# Reshaping a minibinder against ribosomal protein uL22c

The surface covered by this binder ran along a helical face of the large ribosomal subunit protein uL22c from Ochrophyta and onto its neighboring strands. It mixed exposed aromatic and aliphatic side chains with lysines and arginines, and an 85-residue minibinder met it with three helices.

Target sequence: MTKLMKTVSASSKYIRISPNKINVIIMKIRGKSYKEALQILKYLPQRAGAIVWQTLYSAVSNAIHNYNFQKENLIIQEAYVNQGPILKRMRPRARGRGFAIEKKISHLTIRVCEI

Starting binder: PKKKLTKKEQKEVKKLARKFFKALKKFFKKAQKAYDKMEGMSDEEFDKAAKKIDKAYDKLLEKYDKESPYVFEAFYDVMDEELEQ

The two are predicted to dock like this:
Amino acid sequence: MTKLMKTVSASSKYIRISPNKINVIIMKIRGKSYKEALQILKYLPQRAGAIVWQTLYSAVSNAIHNYNFQKENLIIQEAYVNQGPILKRMRPRARGRGFAIEKKISHLTIRVCEI
Amino acid sequence: PKKKLTKKEQKEVKKLARKFFKALKKFFKKAQKAYDKMEGMSDEEFDKAAKKIDKAYDKLLEKYDKESPYVFEAFYDVMDEELEQ
Repeated sequence: MTKLMKTVSASSKYIRISPNKINVIIMKIRGKSYKEALQILKYLPQRAGAIVWQTLYSAVSNAIHNYNFQKENLIIQEAYVNQGPILKRMRPRARGRGFAIEKKISHLTIRVCEI
Repeated sequence: PKKKLTKKEQKEVKKLARKFFKALKKFFKKAQKAYDKMEGMSDEEFDKAAKKIDKAYDKLLEKYDKESPYVFEAFYDVMDEELEQ
């Protein structure tokens, strides 16, 4: 029997929090039920918690409303952050200033499945 | 640990948390549109605009935190209810 599970994901782009900070959070919620994940988010620093909430809410809302998944059965199957494009200067006008500042833009993806 | 709230206080906090929920949804939708328009900016212009968005986010969080220390906890409960609608 194949173990292909229907999954629903959502991604948020342009997150201006370092991948390391986001990774700490998503490692805590990976594999958790939806309700357990909410409890974890309640006690995180507000700024980071609400950002992770944005992506979780999108994934769960999509799963419930577009795929008719049951909220009570949702498990966070996968959560990961990728480094988005580093907006380096193609040709900095003022060497040093534009080149010395590297922006970290994270892309967060949360995938849920129903069990 | 926060004090136990009366039923009246719980209702008021939940009403405030619903306002916060809606404000946060609107903020992220607006922020996403702003970031999409910023794609072609220079690094310096992008960083300046992004910092304005970060400050607006922080002010939004601060506003609701000042109104009630219970809003953030209640907000996640409101999220659960809003998903049913």

All structures were modelled, and the effects on binding were predicted by scoring those models rather than measured. Each design added mutations to the incumbent, the best binder so far, and was compared with it.

## 1. F75V and L83R

With F75V and L83R, the design ranked lower than the starting binder, which remained the incumbent. In helix 3, F75 had rested on target W53, and L83 among target Y34, Y57, V60, S61 and I64. The variant could not be placed reliably. A charge probably suited that largely nonpolar patch poorly, though the smaller valine may also have contributed.

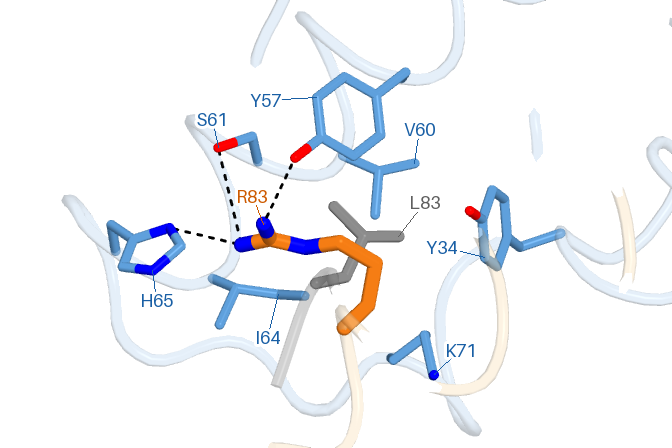
L83R is shown with the old side chain in gray, the new one in orange, and target residues including Y34, Y57, V60 and I64 in blue. Dashes in these pictures mark polar contacts in a single prediction; the text counts only contacts that most of the models share.

## 2. D54R, E73D and L83E

D54R, E73D and L83E greatly reduced predicted binding. D54 in helix 2 had formed salt bridges with target R16 and R47, while E73 in helix 3 lay against target K42. No dependable pose emerged, so repulsion between arginines and the cost of burying a charge at binder position 83 were only plausible explanations.

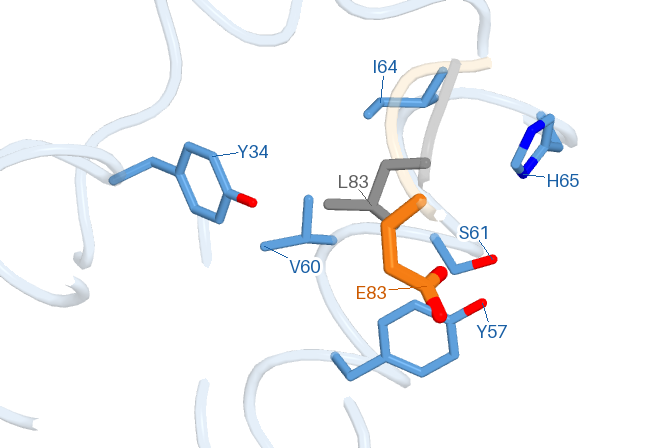
L83E is overlaid on the earlier pose, near target Y34, Y57, V60 and I64.

## 3. Y35I

Y35I alone ranked far higher and became the incumbent. The tyrosine in helix 1 had lain against target Y14 and R16, whereas isoleucine met target K13, I15 and I105. Nearby, binder Q32 gained contact with target S12 and a hydrogen bond to the backbone of target K13, whose side chain paired with binder D36. The compact, branched residue apparently let the helix settle against the strands, outweighing the loss of contact between binder F28 and target A50 and I51.

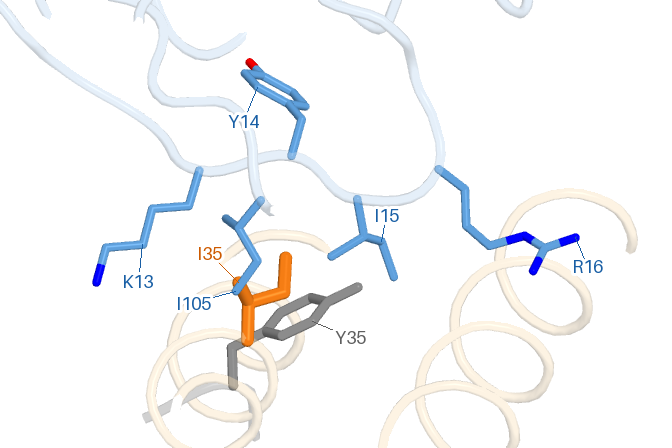
Y35I appears beside target K13, Y14, I15, R16 and I105.

## 4. D54S and F75Y

The calculation strongly disfavored D54S with F75Y. Serine removed the charge that had paired with target R16, and tyrosine added a hydroxyl to the ring touching target W53. With the new pose uncertain, the contacts could not show which mattered.

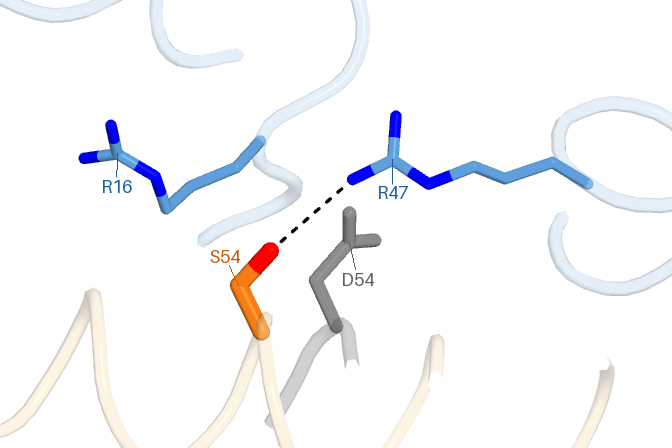
D54S is shown with target R16 and R47.

## 5. F72W and E84D

F72W and E84D improved predicted binding, and both were carried forward. In helix 3, tryptophan kept phenylalanine's contact with target Q46 and extended to target A50. Aspartate retained the salt bridge to target K71 without the glutamate's close approach to the like-charged target E72. Broader packing, less repulsion or both may have helped.

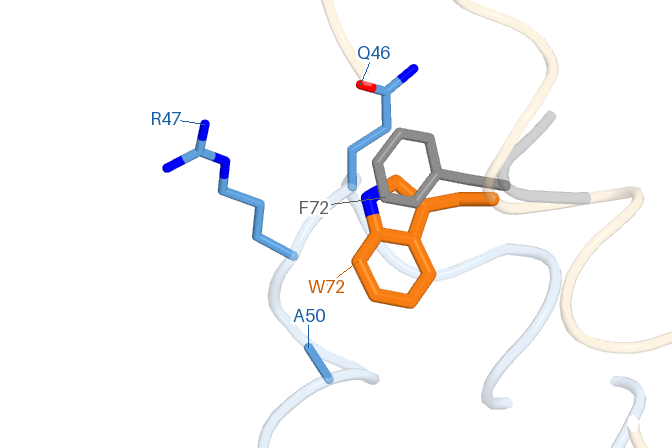
F72W is shown near target Q46, R47 and A50.

## 6. F21Y and D84I

The design with F21Y and D84I ranked lower. In helix 1, Y21 still lay on target W53 and Y57 and added a hydrogen bond to the latter. I84, however, only grazed target K71, where aspartate had made a salt bridge. Losing that pairing may have cost more than the hydrogen bond returned.

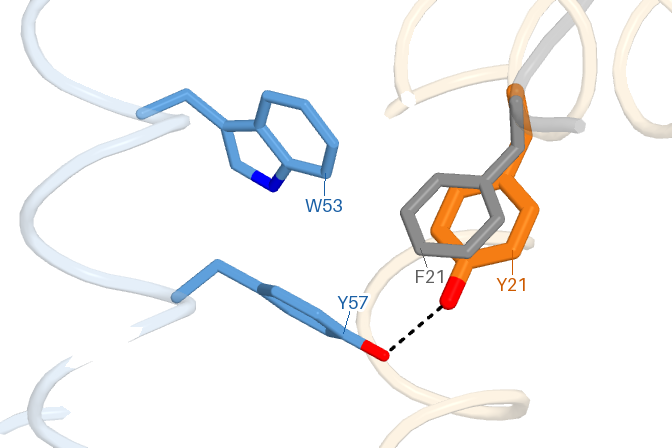
F21Y appears alongside target W53 and Y57.

## 7. F46Q and L61Q

Predicted binding was sharply reduced by F46Q and L61Q. In helix 2, F46 had leaned on target K103 and I105, and L61 on target R47. Binder Q46 found no lasting partner, and Q61 merely brushed the surface. Target I15 also lost its contacts with binder I35 and I53, suggesting that the polar replacements loosened the surrounding hydrophobic packing.

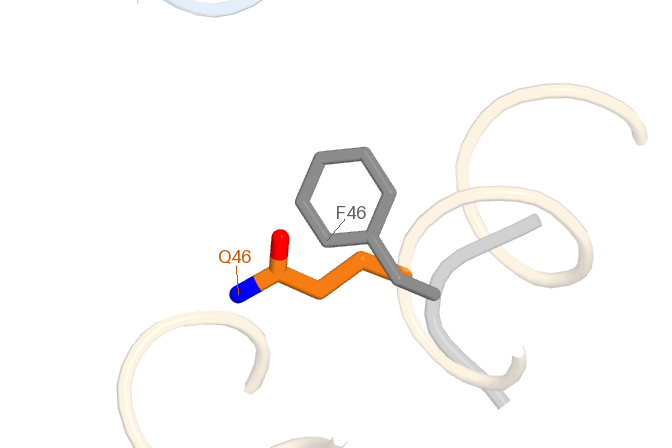
F46Q is shown with the old binder overlaid on the new pose and no target residue close enough to draw.

## 8. D43M, D54T and Y76L

D43M, D54T and Y76L were favored by the calculation, and all three joined the incumbent. In helix 2, M43 traded a salt bridge with target K103 for packing against target L87 and R89, while T54 gave up the bridge to target R16 and made only glancing contacts. In helix 3, L76 kept tyrosine's contacts with target L38, L41 and K42 but lost its hydrogen bond to the backbone of target G49.

Binder F28 also regained target A50 and I51. A better nonpolar fit may have compensated for the lost polar bonds, but no single mutation could be credited.

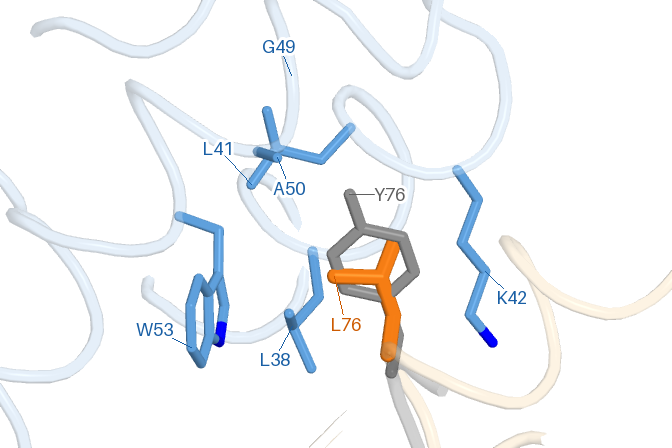
Y76L is shown among target L38, L41, K42, G49, A50 and W53.

## 9. W72V, F75W and D80I

Combining W72V, F75W and D80I gave a design that ranked far lower. W72 had covered target K42, Q46, G49 and A50 and hydrogen-bonded to the backbone of target L41. D80 had made polar bonds to target Y34 and K71. Valine and isoleucine side chains cannot form such bonds, and W75 may have crowded target W53, but there was no trustworthy pose to check this against.

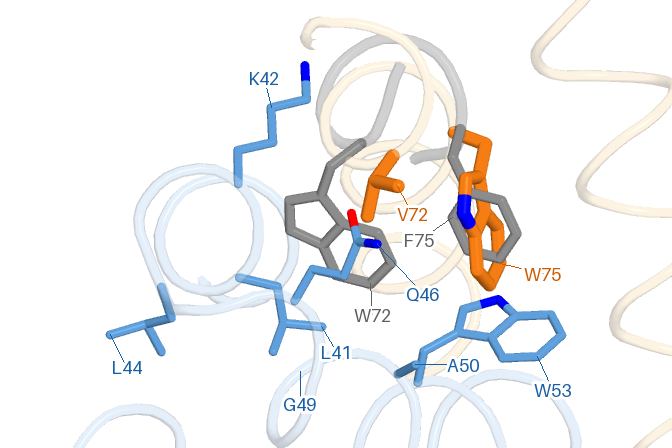
W72V and F75W are overlaid on the earlier pose, near target L41, K42, Q46 and W53.

## 10. F28L, Y57F and W72F

F28L, Y57F and W72F made the design inferior by the score. In helix 1, F28 had spanned target A50, I51, W53 and Q54, but leucine reached only Q54. In helix 2, binder F57 lacked the hydrogen bond to the backbone of target R47 and kept only target A50. F72 retained just target Q46. The accumulated loss of coverage was the likely cause.

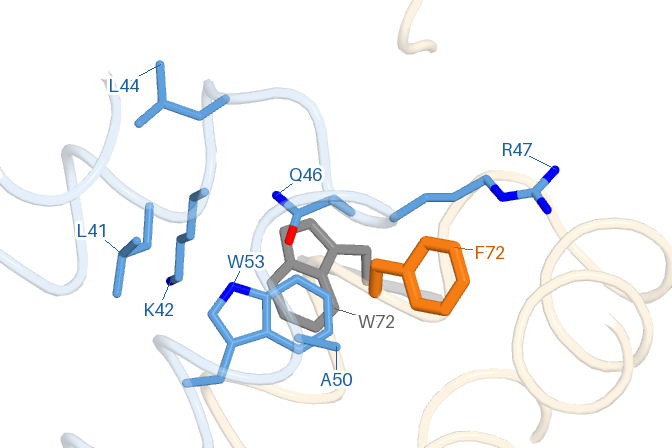
W72F is shown with target residues including L41, K42, Q46 and A50.

## 11. F20Y and W72E

F20Y with W72E was heavily disfavored by the calculation. F20 in helix 1 had scarcely reached target Q46, whereas W72 had been broadly engaged. Replacing that large ring with a carboxylate seemed the likelier cause, although the mutations were not separated and the variant's placement was unreliable.

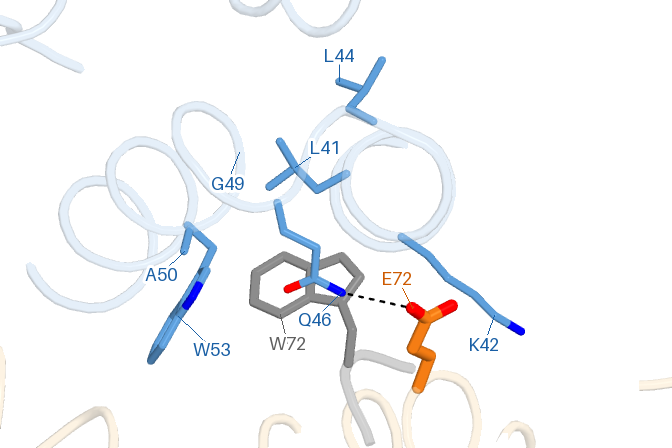
W72E appears near target L41, K42, Q46, G49 and A50.

## 12. M43D and Y57L

M43D and Y57L left predicted binding essentially unchanged, so the incumbent stayed. D43 replaced methionine's packing with a salt bridge to target R89. Binder L57 only skimmed target R47, losing tyrosine's hydrogen bond and its contacts with target A50 and I51. Either both positions were tolerant or the effects cancelled.

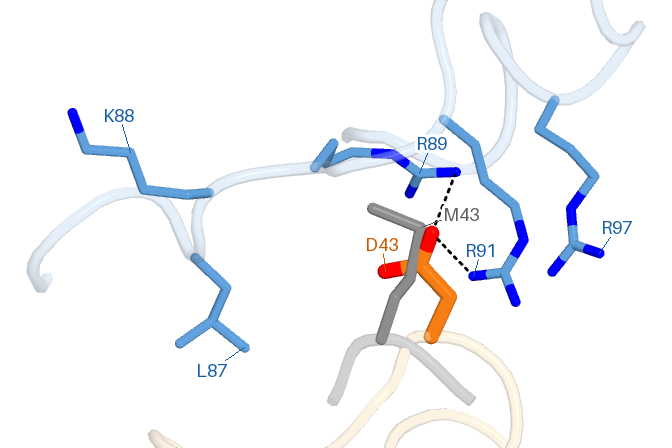
M43D is shown with target L87, K88, R89, R91 and R97.

## 13. F28L and M79N

The F28L and M79N design was far inferior by the score. M79 in helix 3 had nestled among target L38, W53, L56 and Y57, a hydrophobic setting probably ill suited to a short polar amide. F28 had also touched target W53, so both mutations altered that ring's surroundings. The model gave no convincing pose to confirm this reading.

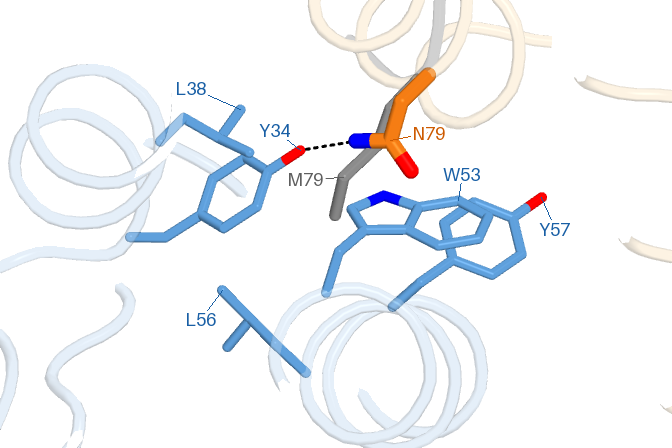
M79N appears among target Y34, L38, W53, L56 and Y57.

## 14. I35D and F75I

With I35D and F75I, predicted binding was greatly reduced. I35 had touched target K13, Y14, I15 and I105, but aspartate kept only K13, and binder Q32 lost its hydrogen bond there. I75 no longer held contact with target W53. A new salt bridge between binder D47 and target R16 apparently could not make up for thinner packing at both sites.

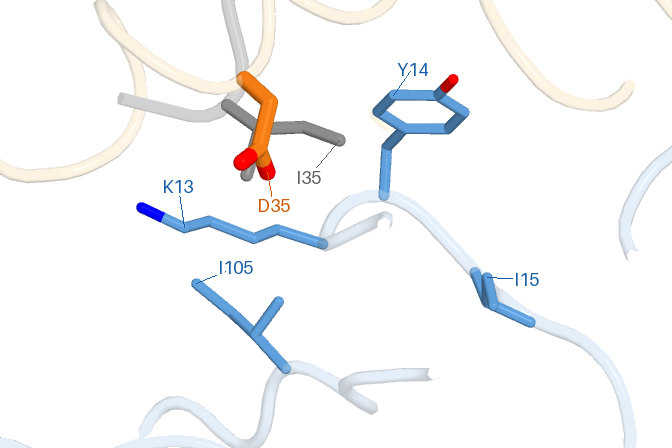
I35D is shown beside target K13, Y14, I15 and I105.

## 15. F21A, F28V and L76A

Together, F21A, F28V and L76A ranked lower. Each shortened a hydrophobic side chain: A21 lost target W53 and Y57, V28 kept only target Q54, and A76 kept only target K42. Binder L24 and K25 also came away from target W53. The smaller residues probably left too much of the helical face uncovered.

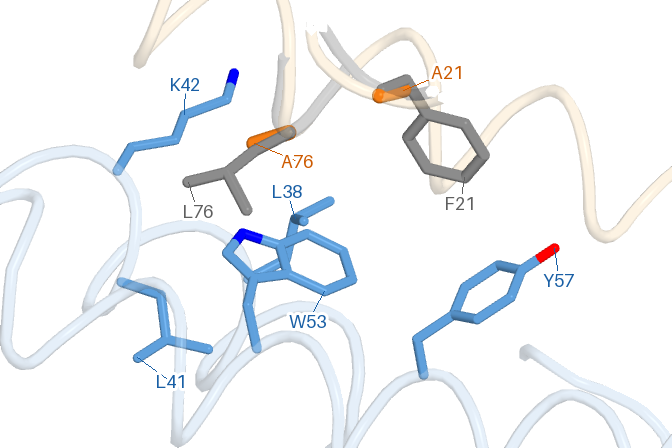
L76A and F21A are shown with target L38, L41, K42, W53 and Y57.

## 16. M43D, L76W and D80F

The calculation disfavored M43D, L76W and D80F. D43 paired with target K103, and W76 kept leucine's partners while adding target W53. F80 lay against target L38 and Q39 but lost aspartate's bonds to target Y34 and K71. That loss was a reasonable suspect, though the bulk of W76 could also have shifted the fit.

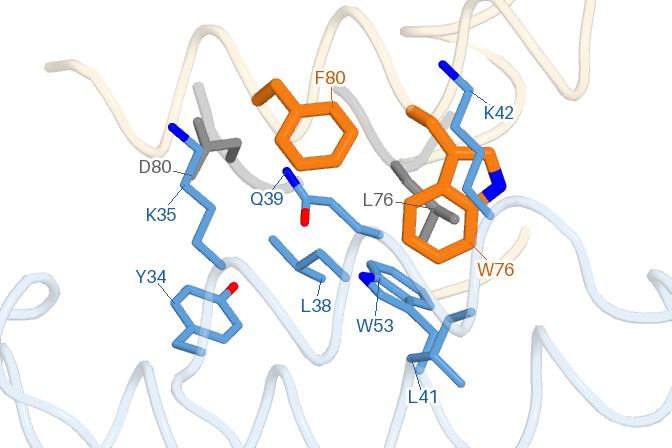
L76W and D80F appear near target Y34, L38, Q39, L41, K42 and W53.

## 17. L76K

L76K alone reduced predicted binding and was not kept. Lysine lost leucine's contacts with target L38 and L41 and touched only target K42, a residue of like charge. This suggested that the site preferred a hydrophobic side chain able to reach both target leucines.

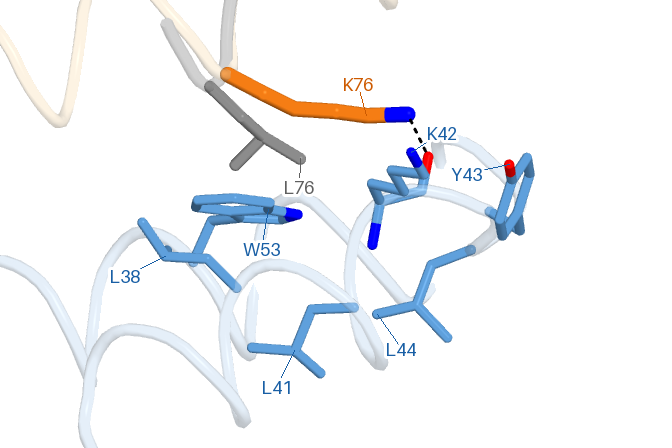
L76K is shown with target L38, L41, K42, Y43, L44 and W53.

## What this target wants from a binder

Design 8 was the best overall and ranked far higher than the start. It carried Y35I, D43M, D54T, F72W, Y76L and E84D, and its interface was predicted with confidence.

Final binder: PKKKLTKKEQKEVKKLARKFFKALKKFFKKAQKAIDKMEGMSMEEFDKAAKKITKAYDKLLEKYDKESPYVWEAFLDVMDEELDQ

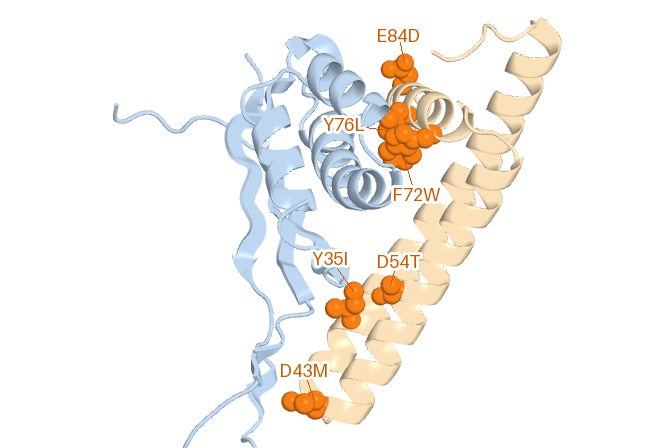
The final complex is shown with the target in pale blue, the binder in pale orange and the side chains that differ from the start as orange spheres.

On the target's strands, the predictions favored a compact hydrophobic residue at binder position 35, where isoleucine gave the only gain traceable to one mutation. Binder F46 accompanied it against target I105. On the helical face, they favored binder F21, F28, F75 and M79 around target W53, leucine at binder positions 76 and 83, and tryptophan at 72, which combined broad packing with a hydrogen bond. Binder D80 and D84 supplied acidic partners for target K71.

Binder positions 43 and 57 appeared more flexible, and a salt bridge from position 54 was dispensable in at least one combination. The predictions generally disfavored shrinking the aromatic residues on the helical face, putting polar or charged groups into the main hydrophobic sites, and making binder position 80 or 84 nonpolar. Only positions 35 and 76 were mutated alone, so the other preferences remained inferences from combined mutations.